Interviewer: A methionine sits on a loop of our target, a VOC family protein from the Terrabacteria group, and three side chains of an 80-residue minibinder gather around it.

The target sequence is: MPQLQPYLGFNGKCQEAMTFYQACLGGTLDLMTVAQSPVAAQLPAEMQERVLHGSLVSGDLTLLASDMSQDIGRSQSVSLMVQCGSAEEAHATFAKLAEGGGTVTQPLGLSFWGSTFGHLTDRYGIHWLLNAEAPQAD

The starting binder is: GRSREERREDFRRALAAQIEEVRERFEAAEAADDEASSEDLRDALFELLRFFAHQPSQGYEAGDEQFEELLELIRRVFRQ

Folding the sequences together gives this model.
């Protein structure tokens, strides 16, 4: 059974960004920098802190990321949707993701289809949609 | 399903293909000696490094000839 997992590129900010996402989403963070890898000796000194691969696993949510990319800010058509278990969880997560320079494009609140919904772009330029369905009202 | 050994062989085959891709781009960049071919090489190398790091537990051990080829290729690209 295939699974879809976002793979984010940060071009030097991966460790900072993924640490921020761990604070927002919880979970287990695993990062391998160039310095921690078997290829460290062959790569220049300025690349040693770049992340070759990172993962954040929080329940059913998996985010993958790397600094082996040139630019993550070019896609404006992709947003990451987080389906939260409750409106309370959605509000807490939304507030955390907006910290430190995020831009709220649609405040989290009751949508016309009955769920709690909001949209923001975080301080790293990642677009997020948060949703929590109404309990037993669907 | 697929055994652990079969998955390791699949990874090694994919890694070998990626190494050859970078090697071809390296040779093209040396021949062309221009910015566009150098950027193509850099992009290919970054893809190889990302592929390699994404599944590090499946593809290599110290002393593996394919892994040593990877290290030599990286060294040549960065002139170390």
């Amino acid at each position: 059974m295939p699974q879809l997992q976002p793979y984010l590129g940060f071009n030097g900010k991966c460790q900072e960004a993924m640490t921020f996402y761990q604070a927002c989403l919880g979970g287990t963070l695993d990062l391998m920098t160039v310095a921690q890898s078997p290829v460290a000796a062959q790569l220049p000194a300025e690349m040693q802190e770049r992340v070759l691969h990172g993962s954040l696993v929080s329940g059913d949510l998996t985010l993958l990321a790397s600094d082996m990319s040139q630019d993550i800010g070019r896609s404006q058509s992709v947003s990451l949707m987080v389906q939260c278990g409750s409106a309370e969880e959605a509000h807490a997560t939304f507030a955390k993701l907006a910290e430190g320079g995020g831009t709220v494009t649609q405040p989290l609140g009751l949508s016309f289809w009955g769920s709690t919904f909001g949209h923001l772009t975080d301080r790293y330029g990642i677009h997020w949609l948060l949703n929590a369905e109404a309990p037993q009202a669907d | 399903g697929r055994s652990r050994e079969e998955r390791r062989e699949d990874f090694r085959r994919a890694l070998a293909a990626q190494i050859e891709e970078v090697r071809e781009r390296f040779e093209a960049a040396e021949a062309a000696d221009d910015e566009a071919s150098s950027e193509d090489l850099r992009d290919a190398l970054f893809e190889l490094l990302r592929f390699f790091a994404h599944q590090p537990s499946q593809g290599y051990e110290a002393g593996d000839e394919q892994f040593e080829e990877l290290l030599e290729l990286i060294r040549r690209v960065f002139r170390q």

How do they meet?

Designer: That methionine is target M68, touched by F46, L49 and R50 on the binder's second helix. The binder's third helix lies against target P38, V39, Q42, L43, P44 and M47. Structures and outcomes here are computed, not measured, with each shift in binding reflecting how a prediction model judges that variant's interface.

Interviewer: The first step changes the binder by A53L and L71A. A53 rests on target L52, and L71 on target V39 and Q42. What happens?

Designer: The pair is predicted to be harmful, and the model cannot place the binder reliably. Leucine may crowd a tight spot while alanine gives up contact, but their effects can't be separated.

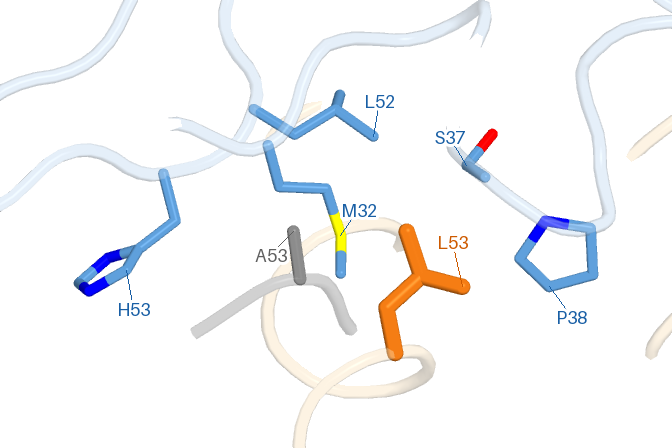
A53L near target M32, P38, L52 and H53, with the old side chain gray, the new one orange and target residues blue. These views use one predicted model apiece and draw its polar contacts as dashes; some don't hold up in repeat predictions, and the text doesn't count them.

Interviewer: Back on the starting design, what about Y60F and F78L? Y60, in a loop, touches target P38, and F78 covers target L43, P44 and M47.

Designer: Predicted affinity falls sharply, with no dependable pose. Leucine may be too small to span that greasy patch, though the missing tyrosine hydroxyl could also matter.

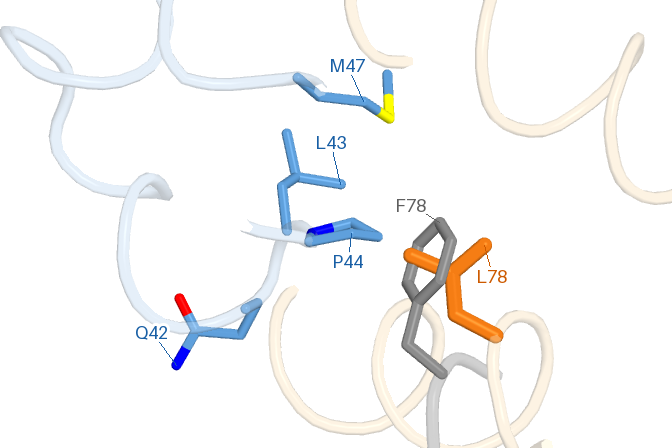
F78L beside target Q42, L43, P44 and M47.

Interviewer: Next come I74V and Q80I. I74 sits against target V39, Q42 and L43, while the terminal Q80 only grazes target A41 through P44.

Designer: This is expected to be a much weaker binder, and its placement is uncertain. Valine is just one carbon shorter, so the fit at 74 may be exacting, unless the greasier terminus is responsible.

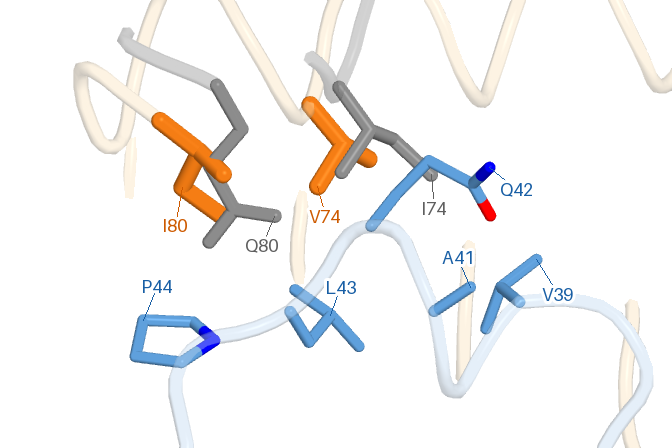
Q80I and I74V, laid onto the earlier design's pose, near target V39, A41, Q42, L43 and P44.

Interviewer: And R50W with I74T, at that same isoleucine? R50 lies along target Y7, S66 and M68, and hydrogen-bonds to the M68 backbone.

Designer: It is far less likely to bind, by the model, which finds no convincing arrangement. Tryptophan probably can't copy arginine's flexible reach, and threonine brings a hydroxyl to largely nonpolar neighbors.

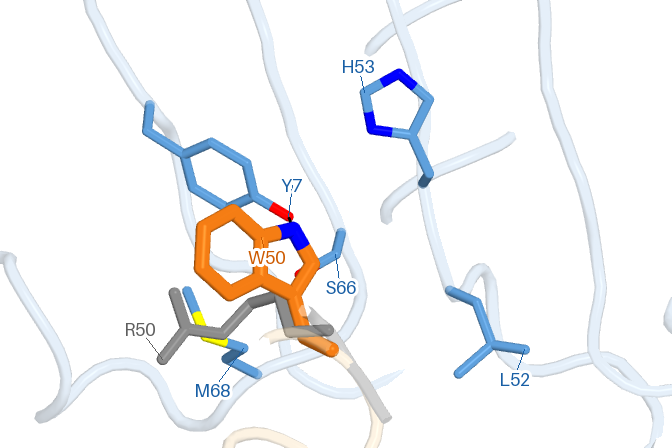
R50W among target Y7, H53, S66 and M68.

Interviewer: Suppose R50Y replaces that arginine, and A53K the alanine on target L52.

Designer: Together they are predicted to be very harmful. No trustworthy pose emerges, so I can only infer that the ring misses arginine's backbone bond, or that lysine lacks room.

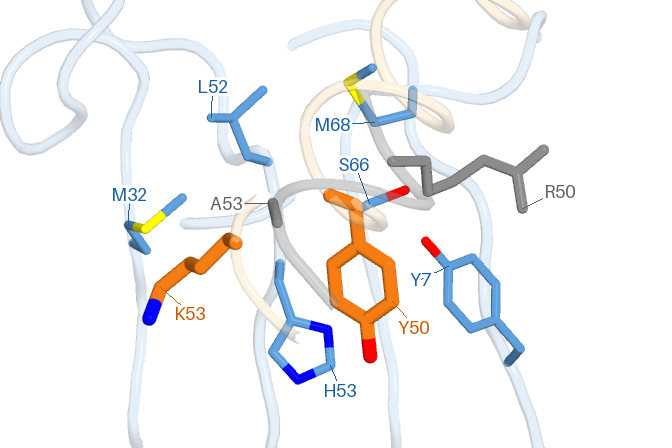
R50Y and A53K near target Y7, L52, S66 and M68.

Interviewer: Then P56L and L71K. P56 has no consistent partner, and L71 touches target V39 and Q42.

Designer: Predicted affinity rises, and this becomes the running best. L56 reaches target M32 and P38, plausibly a useful hydrophobic addition, and leucine suits a helix better than proline. K71 touches only target Q42, and R50's backbone bond drops out of this model. Neither change can take sole credit.

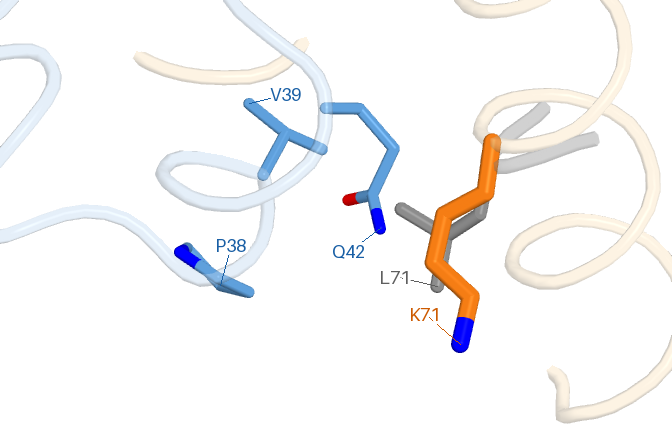
L71K beside target P38, V39 and Q42.

Interviewer: From there, what do K71N and I74Y do? K71 leans on target Q42, and I74 still meets target V39, Q42 and L43.

Designer: The model expects a far weaker binder and gives no reliable pose. Tyrosine may be too bulky and polar there, and asparagine is short and a poor helix former.

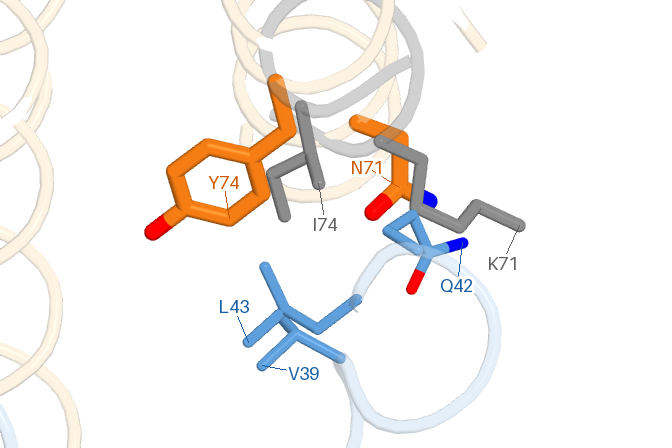
I74Y and K71N near target V39, Q42 and L43.

Interviewer: How about A53D and H54L? Those binder residues touch target L52 and H53, respectively.

Designer: Binding becomes much less likely, by the model, and the docking is unresolved. Pressing a carboxylate against leucine would be costly, though losing the histidine may contribute.

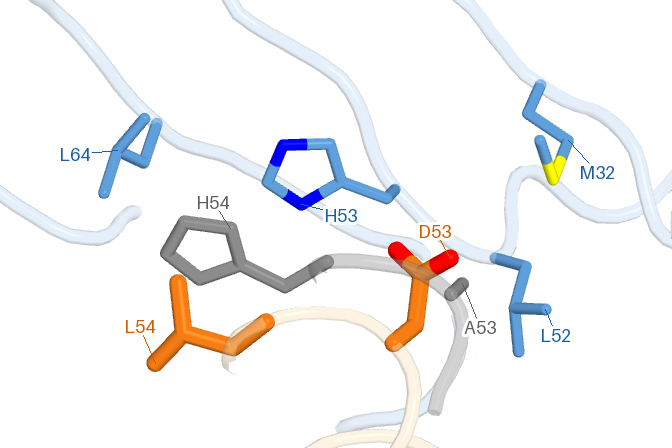
A53D and H54L near target M32, L52, H53 and L64.

Interviewer: Now L56Q and R75F. L56 rests on target M32 and P38, and R75 just brushes target Q42.

Designer: Predicted affinity falls. Q56 scarcely reaches either partner, and F75 finds no lasting contact. That supports a hydrophobic side chain at 56, although an exposed phenylalanine may carry its own cost.

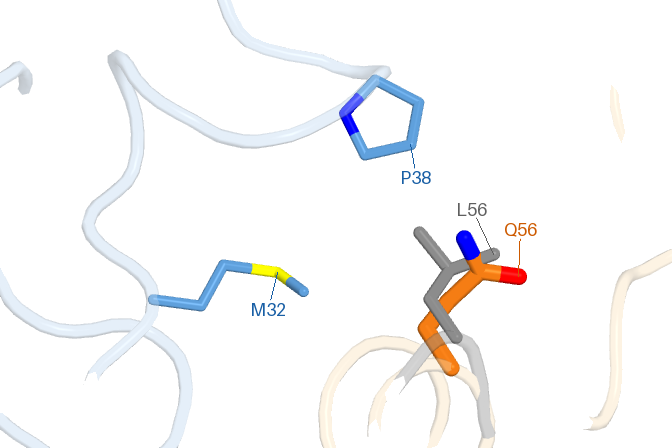
L56Q beside target M32 and P38.

Interviewer: What of H54L paired with K71H? The old residues contact target H53 and Q42, respectively.

Designer: That combination is predicted to be harmful. Yet L54 still touches target H53, and H71 keeps its contact with target Q42 and adds a hydrogen bond. The contacts don't explain the loss.

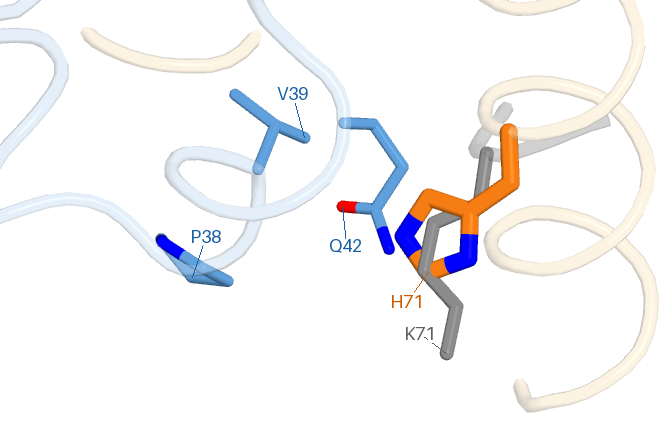
K71H beside target P38, V39 and Q42.

Interviewer: Take R8E and E39S. R8, on the first helix, has no regular target contact, and E39 skims target Q70.

Designer: This one is expected to be a stronger binder, and it takes over as the running best. Neither new residue holds a steady contact, so the reason is unclear. Removing a negative charge near target D71 is one possibility.

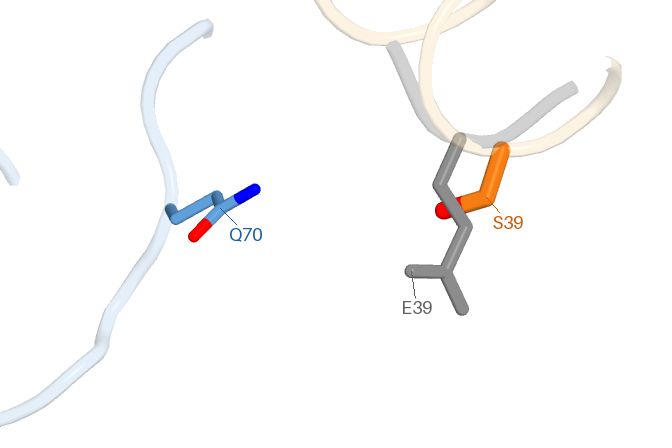
E39S near target Q70.

Interviewer: Building on that, we have R42M and F52Y. R42 has no stable partner, and F52 by now only grazes target P38 and V39.

Designer: The pair is predicted to be helpful and is carried forward. Y52 settles onto target P38 and V39, while M42 brushes target Q70. Elsewhere, S39 gains two hydrogen bonds to target Q70, one involving backbone, and F46 reaches target S69. The whole helix may be seated better, through either change or both.

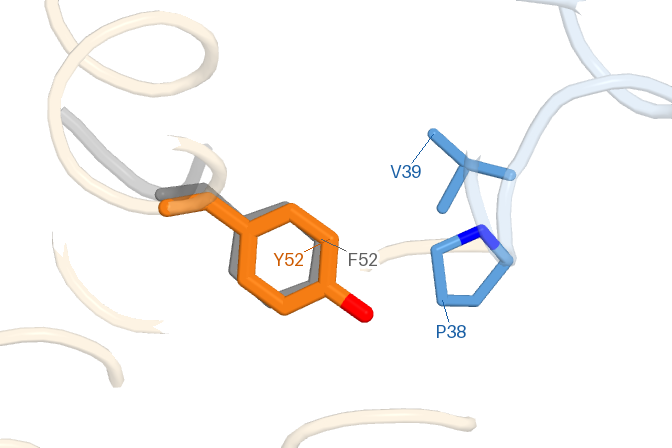
F52Y beside target P38 and V39.

Interviewer: And R2L with H54Y? R2 makes no steady contact, while H54 now both touches and hydrogen-bonds to target H53.

Designer: They are predicted to be harmless, without a gain, so the running best stands. L2 finds no partner, and Y54 stays against target H53 without the bond. Ring contact may be enough there.

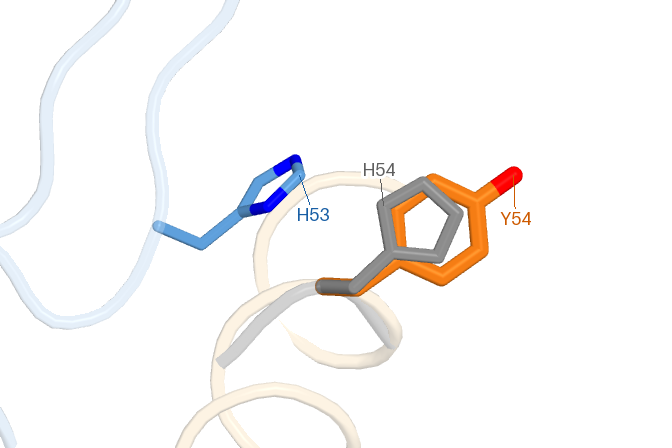
H54Y beside target H53.

Interviewer: Consider R50F and I74M. R50 lies on target Y7, S66 and M68, its backbone bond restored, and I74 on target V39, Q42 and L43.

Designer: Predicted affinity falls steeply. M74 keeps the same partners, but F50 leaves target M68 for H53 and L64, retaining Y7 and S66. Binder A53 picks up target H53, while L49 loses target L43, and F46's contact and S39's backbone bond with target Q70 vanish. I suspect arginine holds this helix in position.

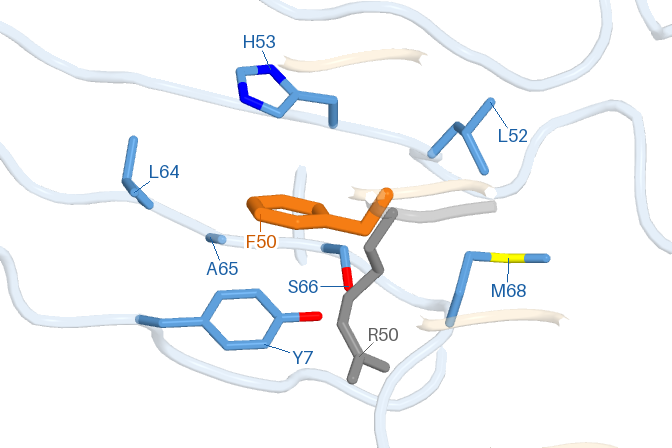
R50F among target Y7, H53, L64, S66 and M68.

Interviewer: What about L49I with A53K? L49 bridges target L43 and M68, and A53 sits on target L52.

Designer: The variant is much less likely to bind, by the model, and has no credible pose. Every larger residue tried at 53 accompanies a predicted loss, which suggests limited room. Isoleucine's branching near the backbone could also spoil the bridge.

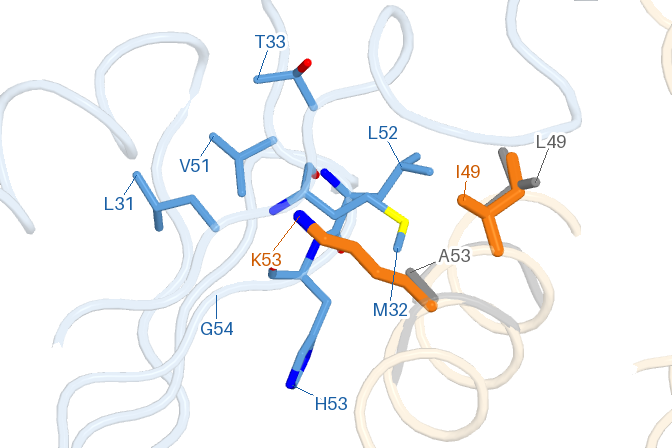
L49I and A53K, laid onto the earlier design's pose, near target M32, L52 and H53.

Interviewer: Next, F46M and F67M. F46 spans target M68, S69 and Q70, and F67 rests on target P38.

Designer: Expect a weaker binder. M46 touches target M47 and M68 instead, M67 only skims target P38 and V39, and S39 loses a hydrogen bond to target Q70. Flexible methionines probably cover these surfaces less well than flat rings.

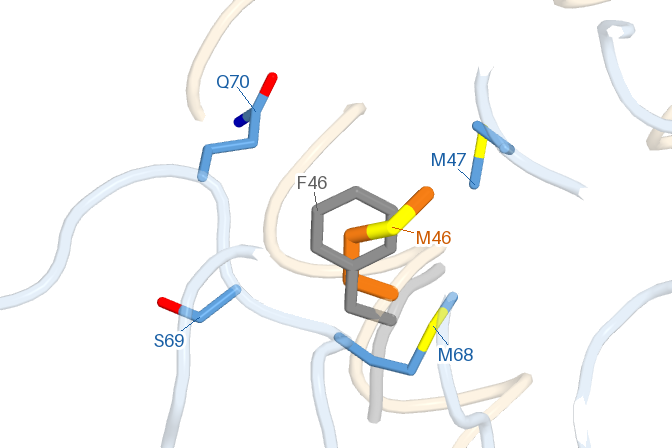
F46M near target M47, M68, S69 and Q70.

Interviewer: How do M42N and I74F fare? M42 lightly touches target Q70, and I74 has its usual partners, target V39, Q42 and L43.

Designer: They are predicted to be harmful. Both new residues keep those contacts, but L49 loses target L43. The larger ring may nudge the surfaces apart, though asparagine could also weaken its helix.

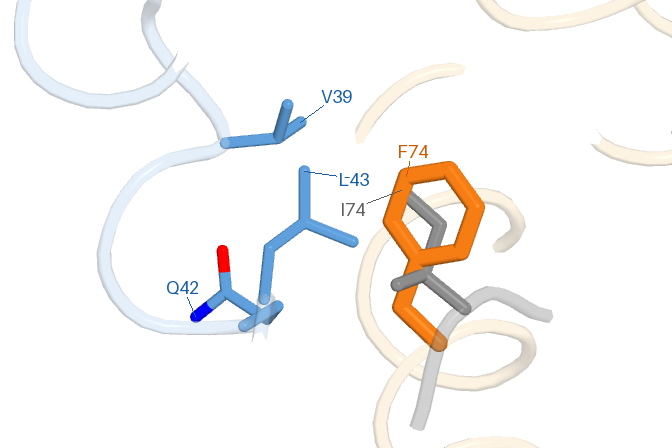
I74F against target V39, Q42 and L43.

Interviewer: And S39R with F67L? S39 makes two hydrogen bonds to target Q70, and F67 touches target P38.

Designer: Predicted affinity holds about level, so neither is kept. R39 retains the backbone bond, lies against target Q70 and forms a salt bridge with target D71. L67 still meets target P38, but Y52 loses target V39. Gains and losses may cancel.

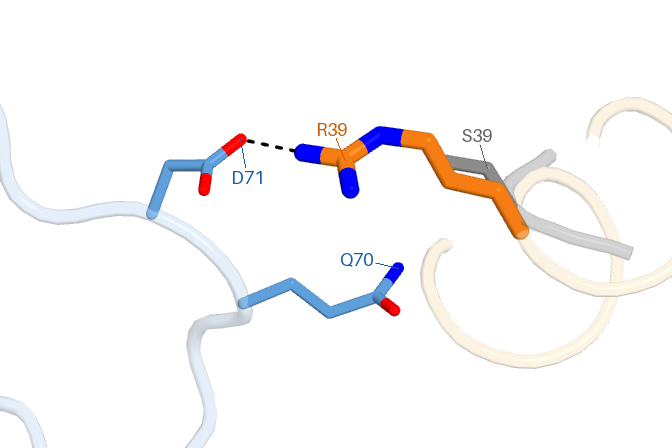
S39R beside target Q70 and D71.

Interviewer: Which design comes out best overall?

Designer: The one carrying R8E, E39S, R42M, F52Y, P56L and L71K. It is expected to be a far stronger binder than the start, with a confidently modelled interface.

Its sequence is: GRSREEREEDFRRALAAQIEEVRERFEAAEAADDEASSSDLMDALFELLRFYAHQLSQGYEAGDEQFEELKELIRRVFRQ

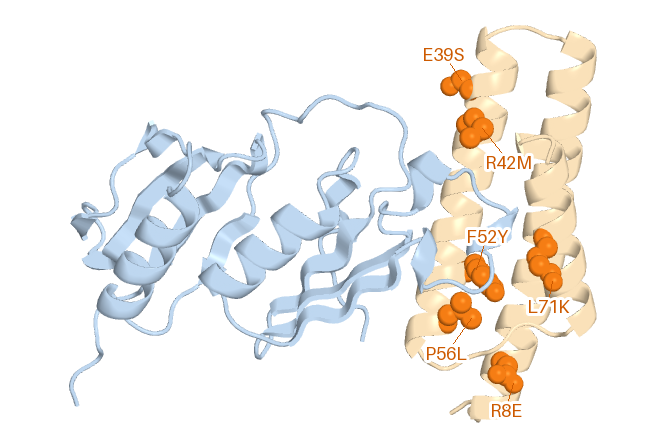
The whole final complex, with the target pale blue, the binder pale orange and side chains that differ from the start as orange spheres.

Interviewer: So what does this target want from a binder?

Designer: The changes all come in pairs, so single-position preferences are inferences. The predictions favor F46 and L49 around target M68, with R50 reaching its backbone. They favor hydrophobic cover on target M32, P38, V39, L43, P44 and M47, supplied by Y52, L56, F67, L70, I74 and F78. Target Q70 suits hydrogen-bonding partners such as S39 and D43, and target Q42 accepts K71.

There seems to be some freedom at binder positions 39, 54 and 67, where arginine, tyrosine and leucine are tolerated. The predictions argue against aromatic rings at 50, bulk or charge at 53, a polar residue at 56, shrinking F78, and replacing I74 with anything tried, whether smaller or larger.